# Mutating a nanobody against UPF0235 protein DAMO_2978

The target, UPF0235 protein DAMO_2978: MILVRQEGAAASFRVRLQPKASREAIDGEVDGVLRLRVNAPPVEGQANDACLRLLAKTLDLPISRLGIVAGQQARVKTIRVTDASADLLRTALNNLLEHPHD

The starting nanobody, numbered sequentially along its chain: EVQLVESGGGLVQPGRSLTLSCAASGFRIRFNGAGWYRQAPGKQRELVAAIAFGRATYADSVKGRFTISRDNAKNSIYLQMNSLRPEDTALYYCAAMRNGPGAEYWGQGTQVTVSS

This is the structural model for those sequences.
Amino acid sequence: MILVRQEGAAASFRVRLQPKASREAIDGEVDGVLRLRVNAPPVEGQANDACLRLLAKTLDLPISRLGIVAGQQARVKTIRVTDASADLLRTALNNLLEHPHD
Amino acid sequence: EVQLVESGGGLVQPGRSLTLSCAASGFRIRFNGAGWYRQAPGKQRELVAAIAFGRATYADSVKGRFTISRDNAKNSIYLQMNSLRPEDTALYYCAAMRNGPGAEYWGQGTQVTVSS
Repeated sequence: MILVRQEGAAASFRVRLQPKASREAIDGEVDGVLRLRVNAPPVEGQANDACLRLLAKTLDLPISRLGIVAGQQARVKTIRVTDASADLLRTALNNLLEHPHD
Repeated sequence: EVQLVESGGGLVQPGRSLTLSCAASGFRIRFNGAGWYRQAPGKQRELVAAIAFGRATYADSVKGRFTISRDNAKNSIYLQMNSLRPEDTALYYCAAMRNGPGAEYWGQGTQVTVSS
């Protein structure tokens, strides 16, 4: 189950990012952390941008609603979604893991 | 200013169907959460169905019978209610779930009455 925290008007959760993957995908969950694969090389700016684009597409959000607020240079990153209910986001992320969108 | 306007309620026999509609203004349903709640006499308001983050979710009591859908061009959501039962009788509210936990904006409600 993905852990999602409510922080005022925003919600946050953690991802573990694997760059240089052959496919971009949501790749499951481990200990409350969402696993992602992206094509971009392990250059931090490029992998981070690919992470946000994949999440924006997956969550049907404009990319401007998403940001990395911790772990910019780490494999595990904290993602913030502005103007978001943590309860709804948690439900959507866990539903995604059970019924992947492609 | 956010406004939500429900329609489509009425009196129907058990086993029949209804479609509820909700038109939103001042709030983009596509990029935010929206859904349906209901309140039966003497009961607390409960979530029926919601669309948020590209995903639909349902209360266990309505799964397989009700379907929420969204029309982004009309900035509207719908609730298709099939196989209606007397226990579905309630005032149904359209709700927007923009900030914080739970719904923040409510329509006036539309009555659904299921009786033989």

All structures and effects on binding below were computed, so treat them as plausible guesses rather than measurements.

## Round 1: F31H

With F31H, predicted binding appeared essentially unaffected. In CDR1, F31 had rested against target L61 and P62. Histidine gave up L61 but retained P62 and the backbone hydrogen bond to target R65, which may explain why the smaller, more polar ring was tolerated. The starting design remained the incumbent.

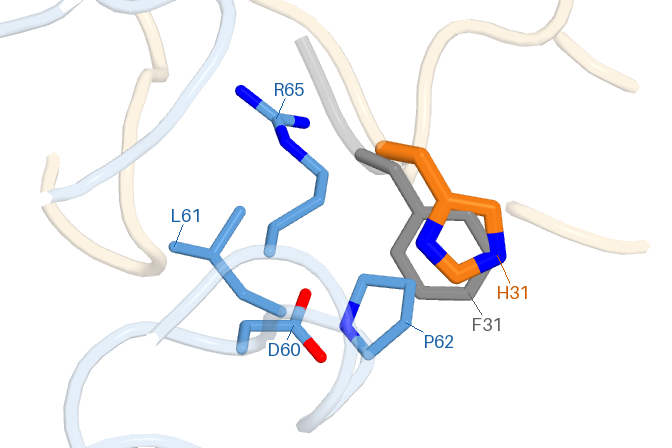
F31H beside target D60, L61, P62 and R65, with the old side chain gray, the new one orange and target residues blue. Here and below, any dashes link polar atoms that lie close in one sampled model; the text counts only contacts that most of the models share.

## Round 2: T57I

Predicted affinity improved with T57I. This CDR2 position had touched T91 on a target helix, and isoleucine also reached neighboring A92. Trading a hydroxyl for more hydrocarbon probably suited the methyl groups of those two residues. T57I was carried forward.

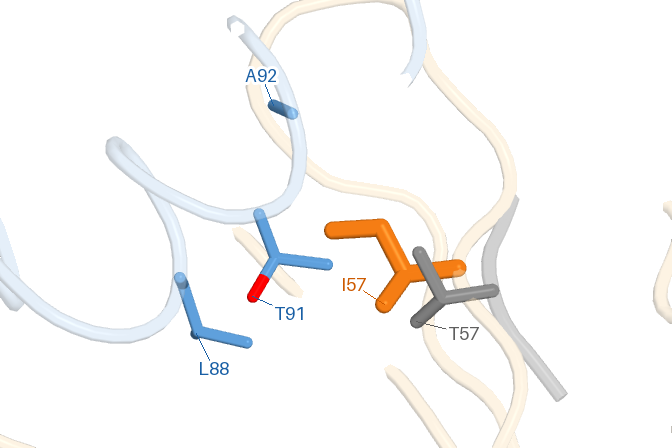
T57I with target L88, T91 and A92.

## Round 3: A52Q

A52Q made the modelled binder less sticky. In CDR2, A52 had only grazed target A92, whereas glutamine lay against target L88, and binder F31 gained contact with target L61. The cost of placing a polar amide against leucine may have outweighed the added packing. The incumbent kept A52.

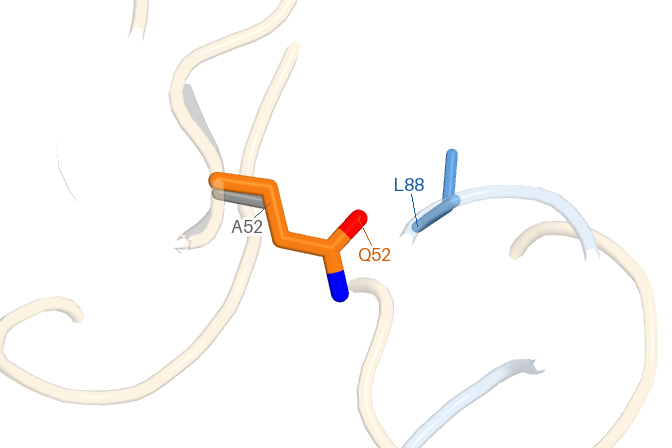
A52Q next to target L88.

## Round 4: G100S

In the presence of G100S, computed binding looked about the same. The CDR3 glycine had brushed target A9, D83, A84 and S85, while serine brushed target Q6, G8 and A9. One set of marginal contacts apparently replaced another, and the mutation was not kept.

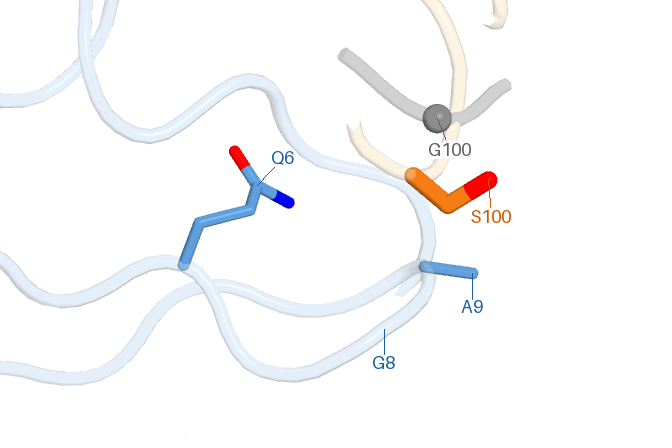
G100S near target Q6, G8 and A9.

## Round 5: R30S/F31E/G100P

Expected affinity was roughly unaltered by R30S/F31E/G100P. The two CDR1 positions let go of target D60, P62 and R65, while proline settled against target D83, A84 and S85.

The pose also shifted. Binder L47 met target L88 and T91, and the backbone of binder Y58 hydrogen-bonded to target N95. Meanwhile, binder F53 lost target A84, and binder R55 lost target A92 and its bond to the N95 backbone. Gains and losses seemingly cancelled, and the incumbent stood.

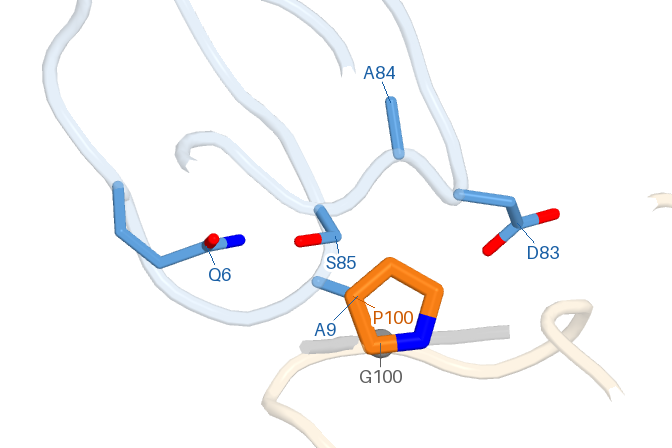
G100P with target Q6, A9, D83, A84 and S85.

## Round 6: F53T

F53T rendered the binder far less sticky in the prediction. The CDR2 phenylalanine had nestled among target L59, L61, A84, L88, L89 and A92, and with threonine the binder could not be placed reliably. A small polar side chain presumably left this hydrophobic pocket unfilled. F53 stayed.

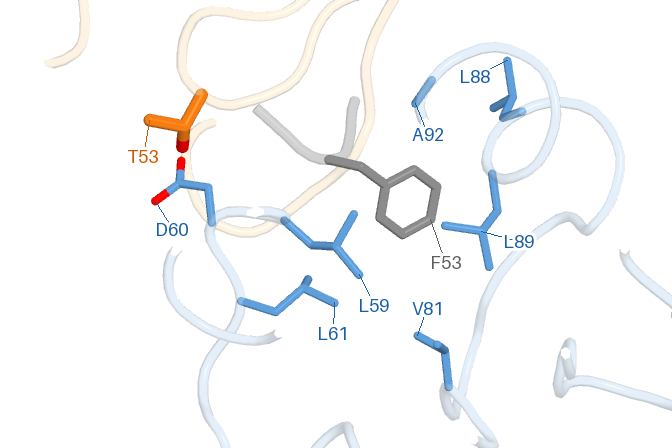
F53T laid onto the earlier design's pose, with target L59, D60, L61, V81, L88, L89 and A92.

## Round 7: R30H/F31T/M97G

With R30H/F31T/M97G, modelled binding appeared little changed. None of the new residues held a stable contact, so the CDR1 interactions with target D60, P62 and R65 disappeared, as did the packing of CDR3's M97 against target L88. The pose moved, with the same gains at binder L47 and Y58 and losses at F53 and R55 as in round 5. That rearrangement may have compensated, but the incumbent was retained.

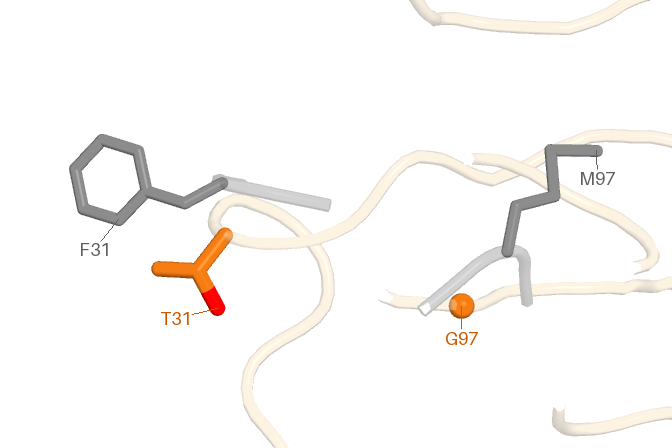
F31T and M97G, with the old binder laid onto the new pose and no target residue near enough to draw.

## Round 8: I57Y

Predicted affinity was compromised by I57Y. Tyrosine touched target T91 and A92 as isoleucine had, but binder R55 lost its contact with A92 and its hydrogen bonds to the backbones of target N95 and H99. The bulky ring may have disturbed its CDR2 neighbor. The incumbent kept I57.

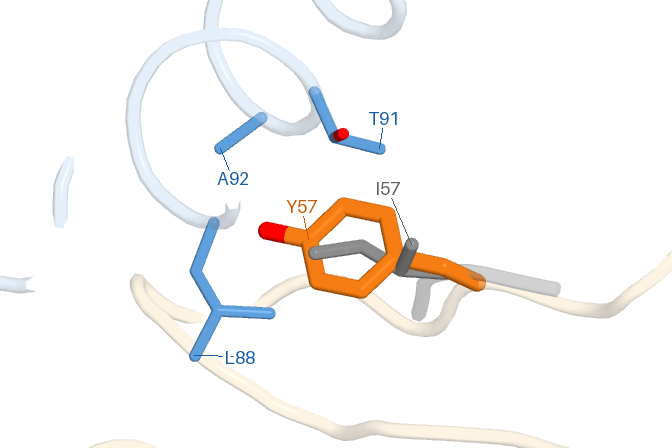
I57Y beside target L88, T91 and A92.

## Round 9: F31H/A52I/R55I

Together, F31H/A52I/R55I made the modelled binder stickier. H31 exchanged the backbone bond to target R65 for hydrogen bonds with target D60, and lay against L61 and P62. I52 reached target L88, where alanine had merely skimmed A92. I55 kept arginine's packing against target A92 and L96 but gave up its bonds to N95 and H99. Elsewhere, binder I57 traded target A92 for N95, and binder P101 left target Q6.

F31H alone had been neutral in the starting design, which hinted that a more hydrophobic CDR2 suited the leucine-rich helix, but neither isoleucine was tested separately. All three mutations entered the incumbent.

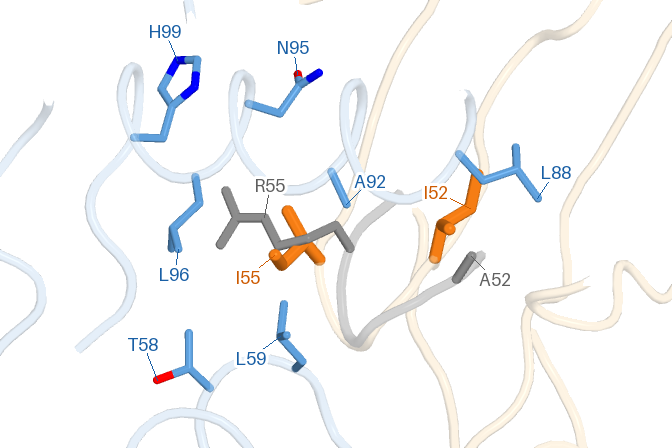
R55I and A52I with target T58, L59, L88, A92, N95, L96 and H99.

## Round 10: I57H

In the presence of I57H, predicted binding was greatly diminished. Histidine preserved the contacts with target T91 and N95 and added A92, so contacts alone did not explain the drop. A flat, polar ring may have matched this surface less well than an aliphatic chain. It was discarded.

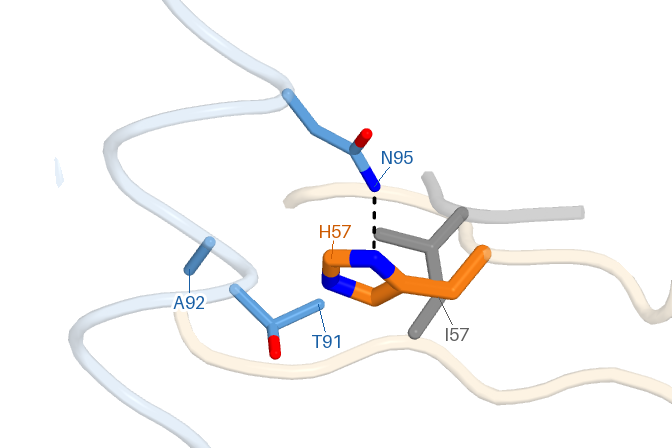
I57H with target T91, A92 and N95.

## Round 11: H31Y

Computed affinity rose with H31Y. Tyrosine gave up histidine's hydrogen bonds to target D60 and spread across target L61, P62 and R65. Next door, binder R30 gained a salt bridge to D60, a hydrogen bond to its backbone and contact with P62.

The broader ring and the engaged arginine plausibly outweighed losses elsewhere: binder F53 slipped from target A84 and A92, and binder N99 lost its backbone bond to target S85. Y31 was carried forward.

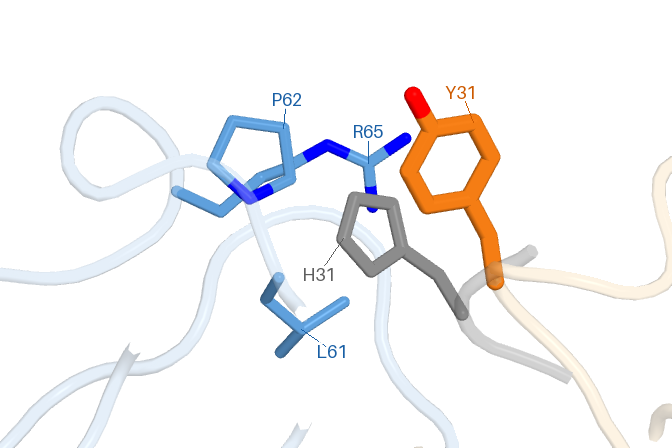
H31Y near target L61, P62 and R65, with the old binder laid onto the new pose.

## Round 12: I57V

I57V left the binder less sticky in the model. Valine still touched target N95, while binder F53 regained target A92 and binder P101 lost target T91. Those exchanges offered no clear explanation, though the shorter side chain may have covered the helix less fully. I57 stayed.

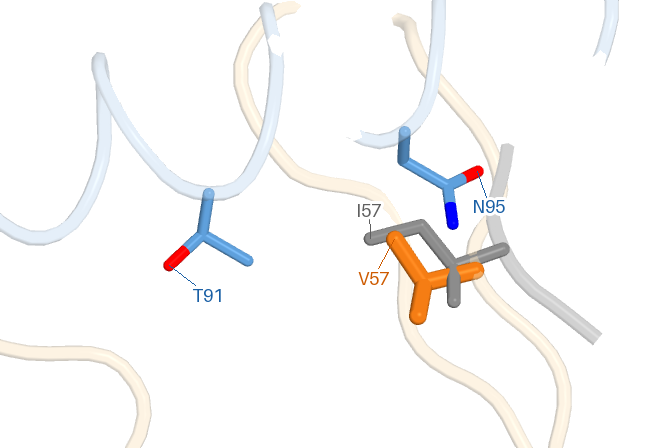
I57V beside target T91 and N95.

## Round 13: M97I

With M97I, predicted binding appeared enhanced. Both side chains only grazed target L88, so the benefit was probably indirect. Binder F53 recovered target A84 and A92, and binder Y31 traded target R65 for D60, although binder R30 lost P62 and its bond to the D60 backbone. A less flexible, branched residue in CDR3 may have helped seat F53. This variant became the incumbent.

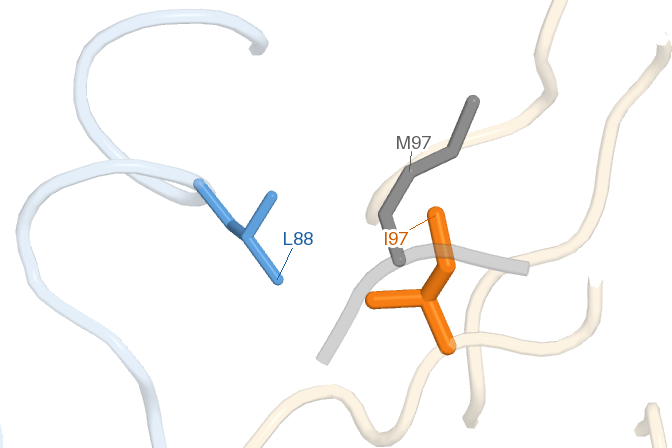
M97I next to target L88.

## Round 14: F53W

Expected affinity fell sharply with F53W. Phenylalanine had again been surrounded by target L59, L61, A84, L88, L89 and A92, whereas tryptophan yielded no trustworthy binding arrangement. Taken with F53T, this suggested that the pocket selected for size as well as hydrophobicity. The incumbent was unchanged.

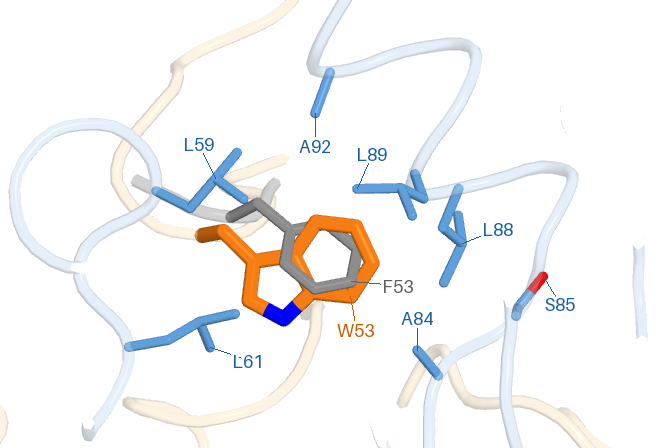
F53W with target L59, L61, A84, S85, L88, L89 and A92.

## Round 15: R30N/F53V/I55Y

R30N/F53V/I55Y rendered the modelled binder much less sticky. It replaced the arginine paired with target D60, the phenylalanine in the pocket and the isoleucine against target A92 and L96, and the resulting pose was too uncertain to interpret. Earlier rounds made F53V the leading suspect, but its effect was not isolated. None of the three was kept.

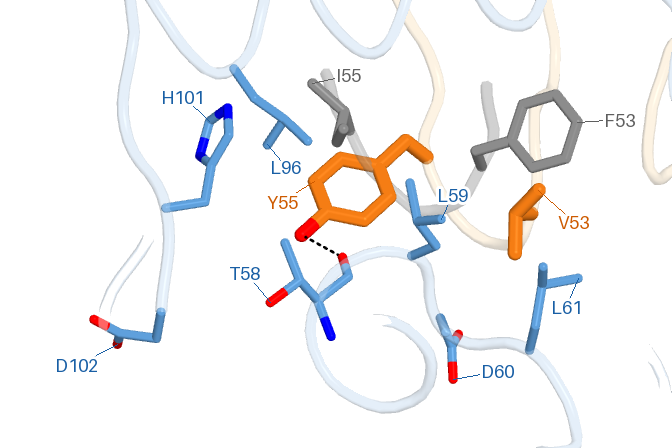
F53V and I55Y with target T58, L59, D60, L61, L96, H101 and D102.

## Round 16: N99P

In the presence of N99P, computed binding was severely weakened. In CDR3, N99 had formed a backbone-to-backbone hydrogen bond with target S85. Proline instead leaned on target D83 and A84. Binder R98 lost its salt bridge to D83 and binder P101 left target A9, although binder R30 added packing against target D60. Proline lacks a backbone NH and restricts loop geometry, either of which could have undone the pairing. N99 was retained.

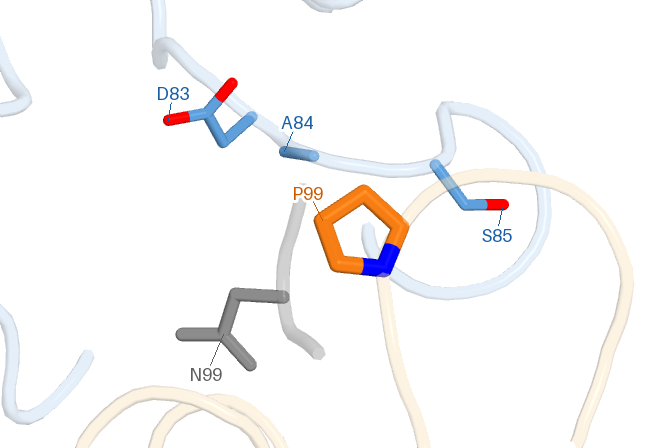
N99P near target D83, A84 and S85, with the old binder laid onto the new pose.

## The resulting design and what the target favored

The best design was the round 13 incumbent, F31Y/A52I/R55I/T57I/M97I. It had a confidently modelled interface and was predicted to bind far better than the start.

Its sequence: EVQLVESGGGLVQPGRSLTLSCAASGFRIRYNGAGWYRQAPGKQRELVAAIIFGIAIYADSVKGRFTISRDNAKNSIYLQMNSLRPEDTALYYCAAIRNGPGAEYWGQGTQVTVSS

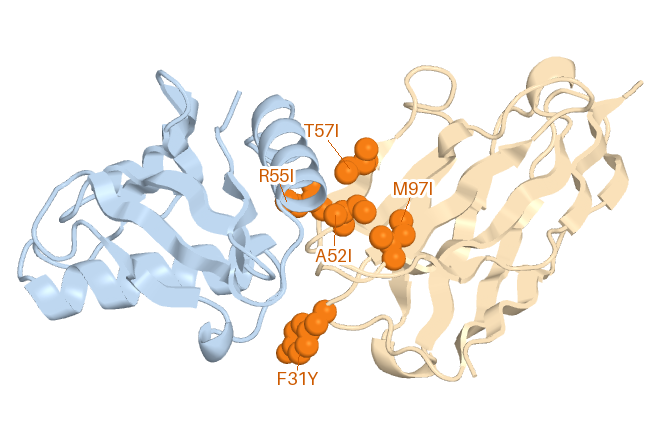
The final complex, with the target pale blue, the binder pale orange and side chains that differ from the start as orange spheres.

Above all, the predictions favored phenylalanine at binder position 53, in the hydrophobic pocket around target L59, L61, L88 and L89. Beside it, they favored isoleucines along the target helix from L88 to L96. Isoleucine beat every alternative tried at binder position 57, while I52 and I55 were supported only as part of a combination.

In CDR1, the preferred arrangement put Y31 over target D60, L61 and P62, with binder R30 and framework R70 forming salt bridges to D60, although a shifted pose tolerated losing the CDR1 contacts. In CDR3, it combined I97, a salt bridge from R98 to target D83, and backbone bonds from N99 and G100 to target S85 and D83, respectively.

The predictions argued against shrinking or enlarging binder F53, glutamine at 52, tyrosine, histidine or valine at 57, and proline at 99.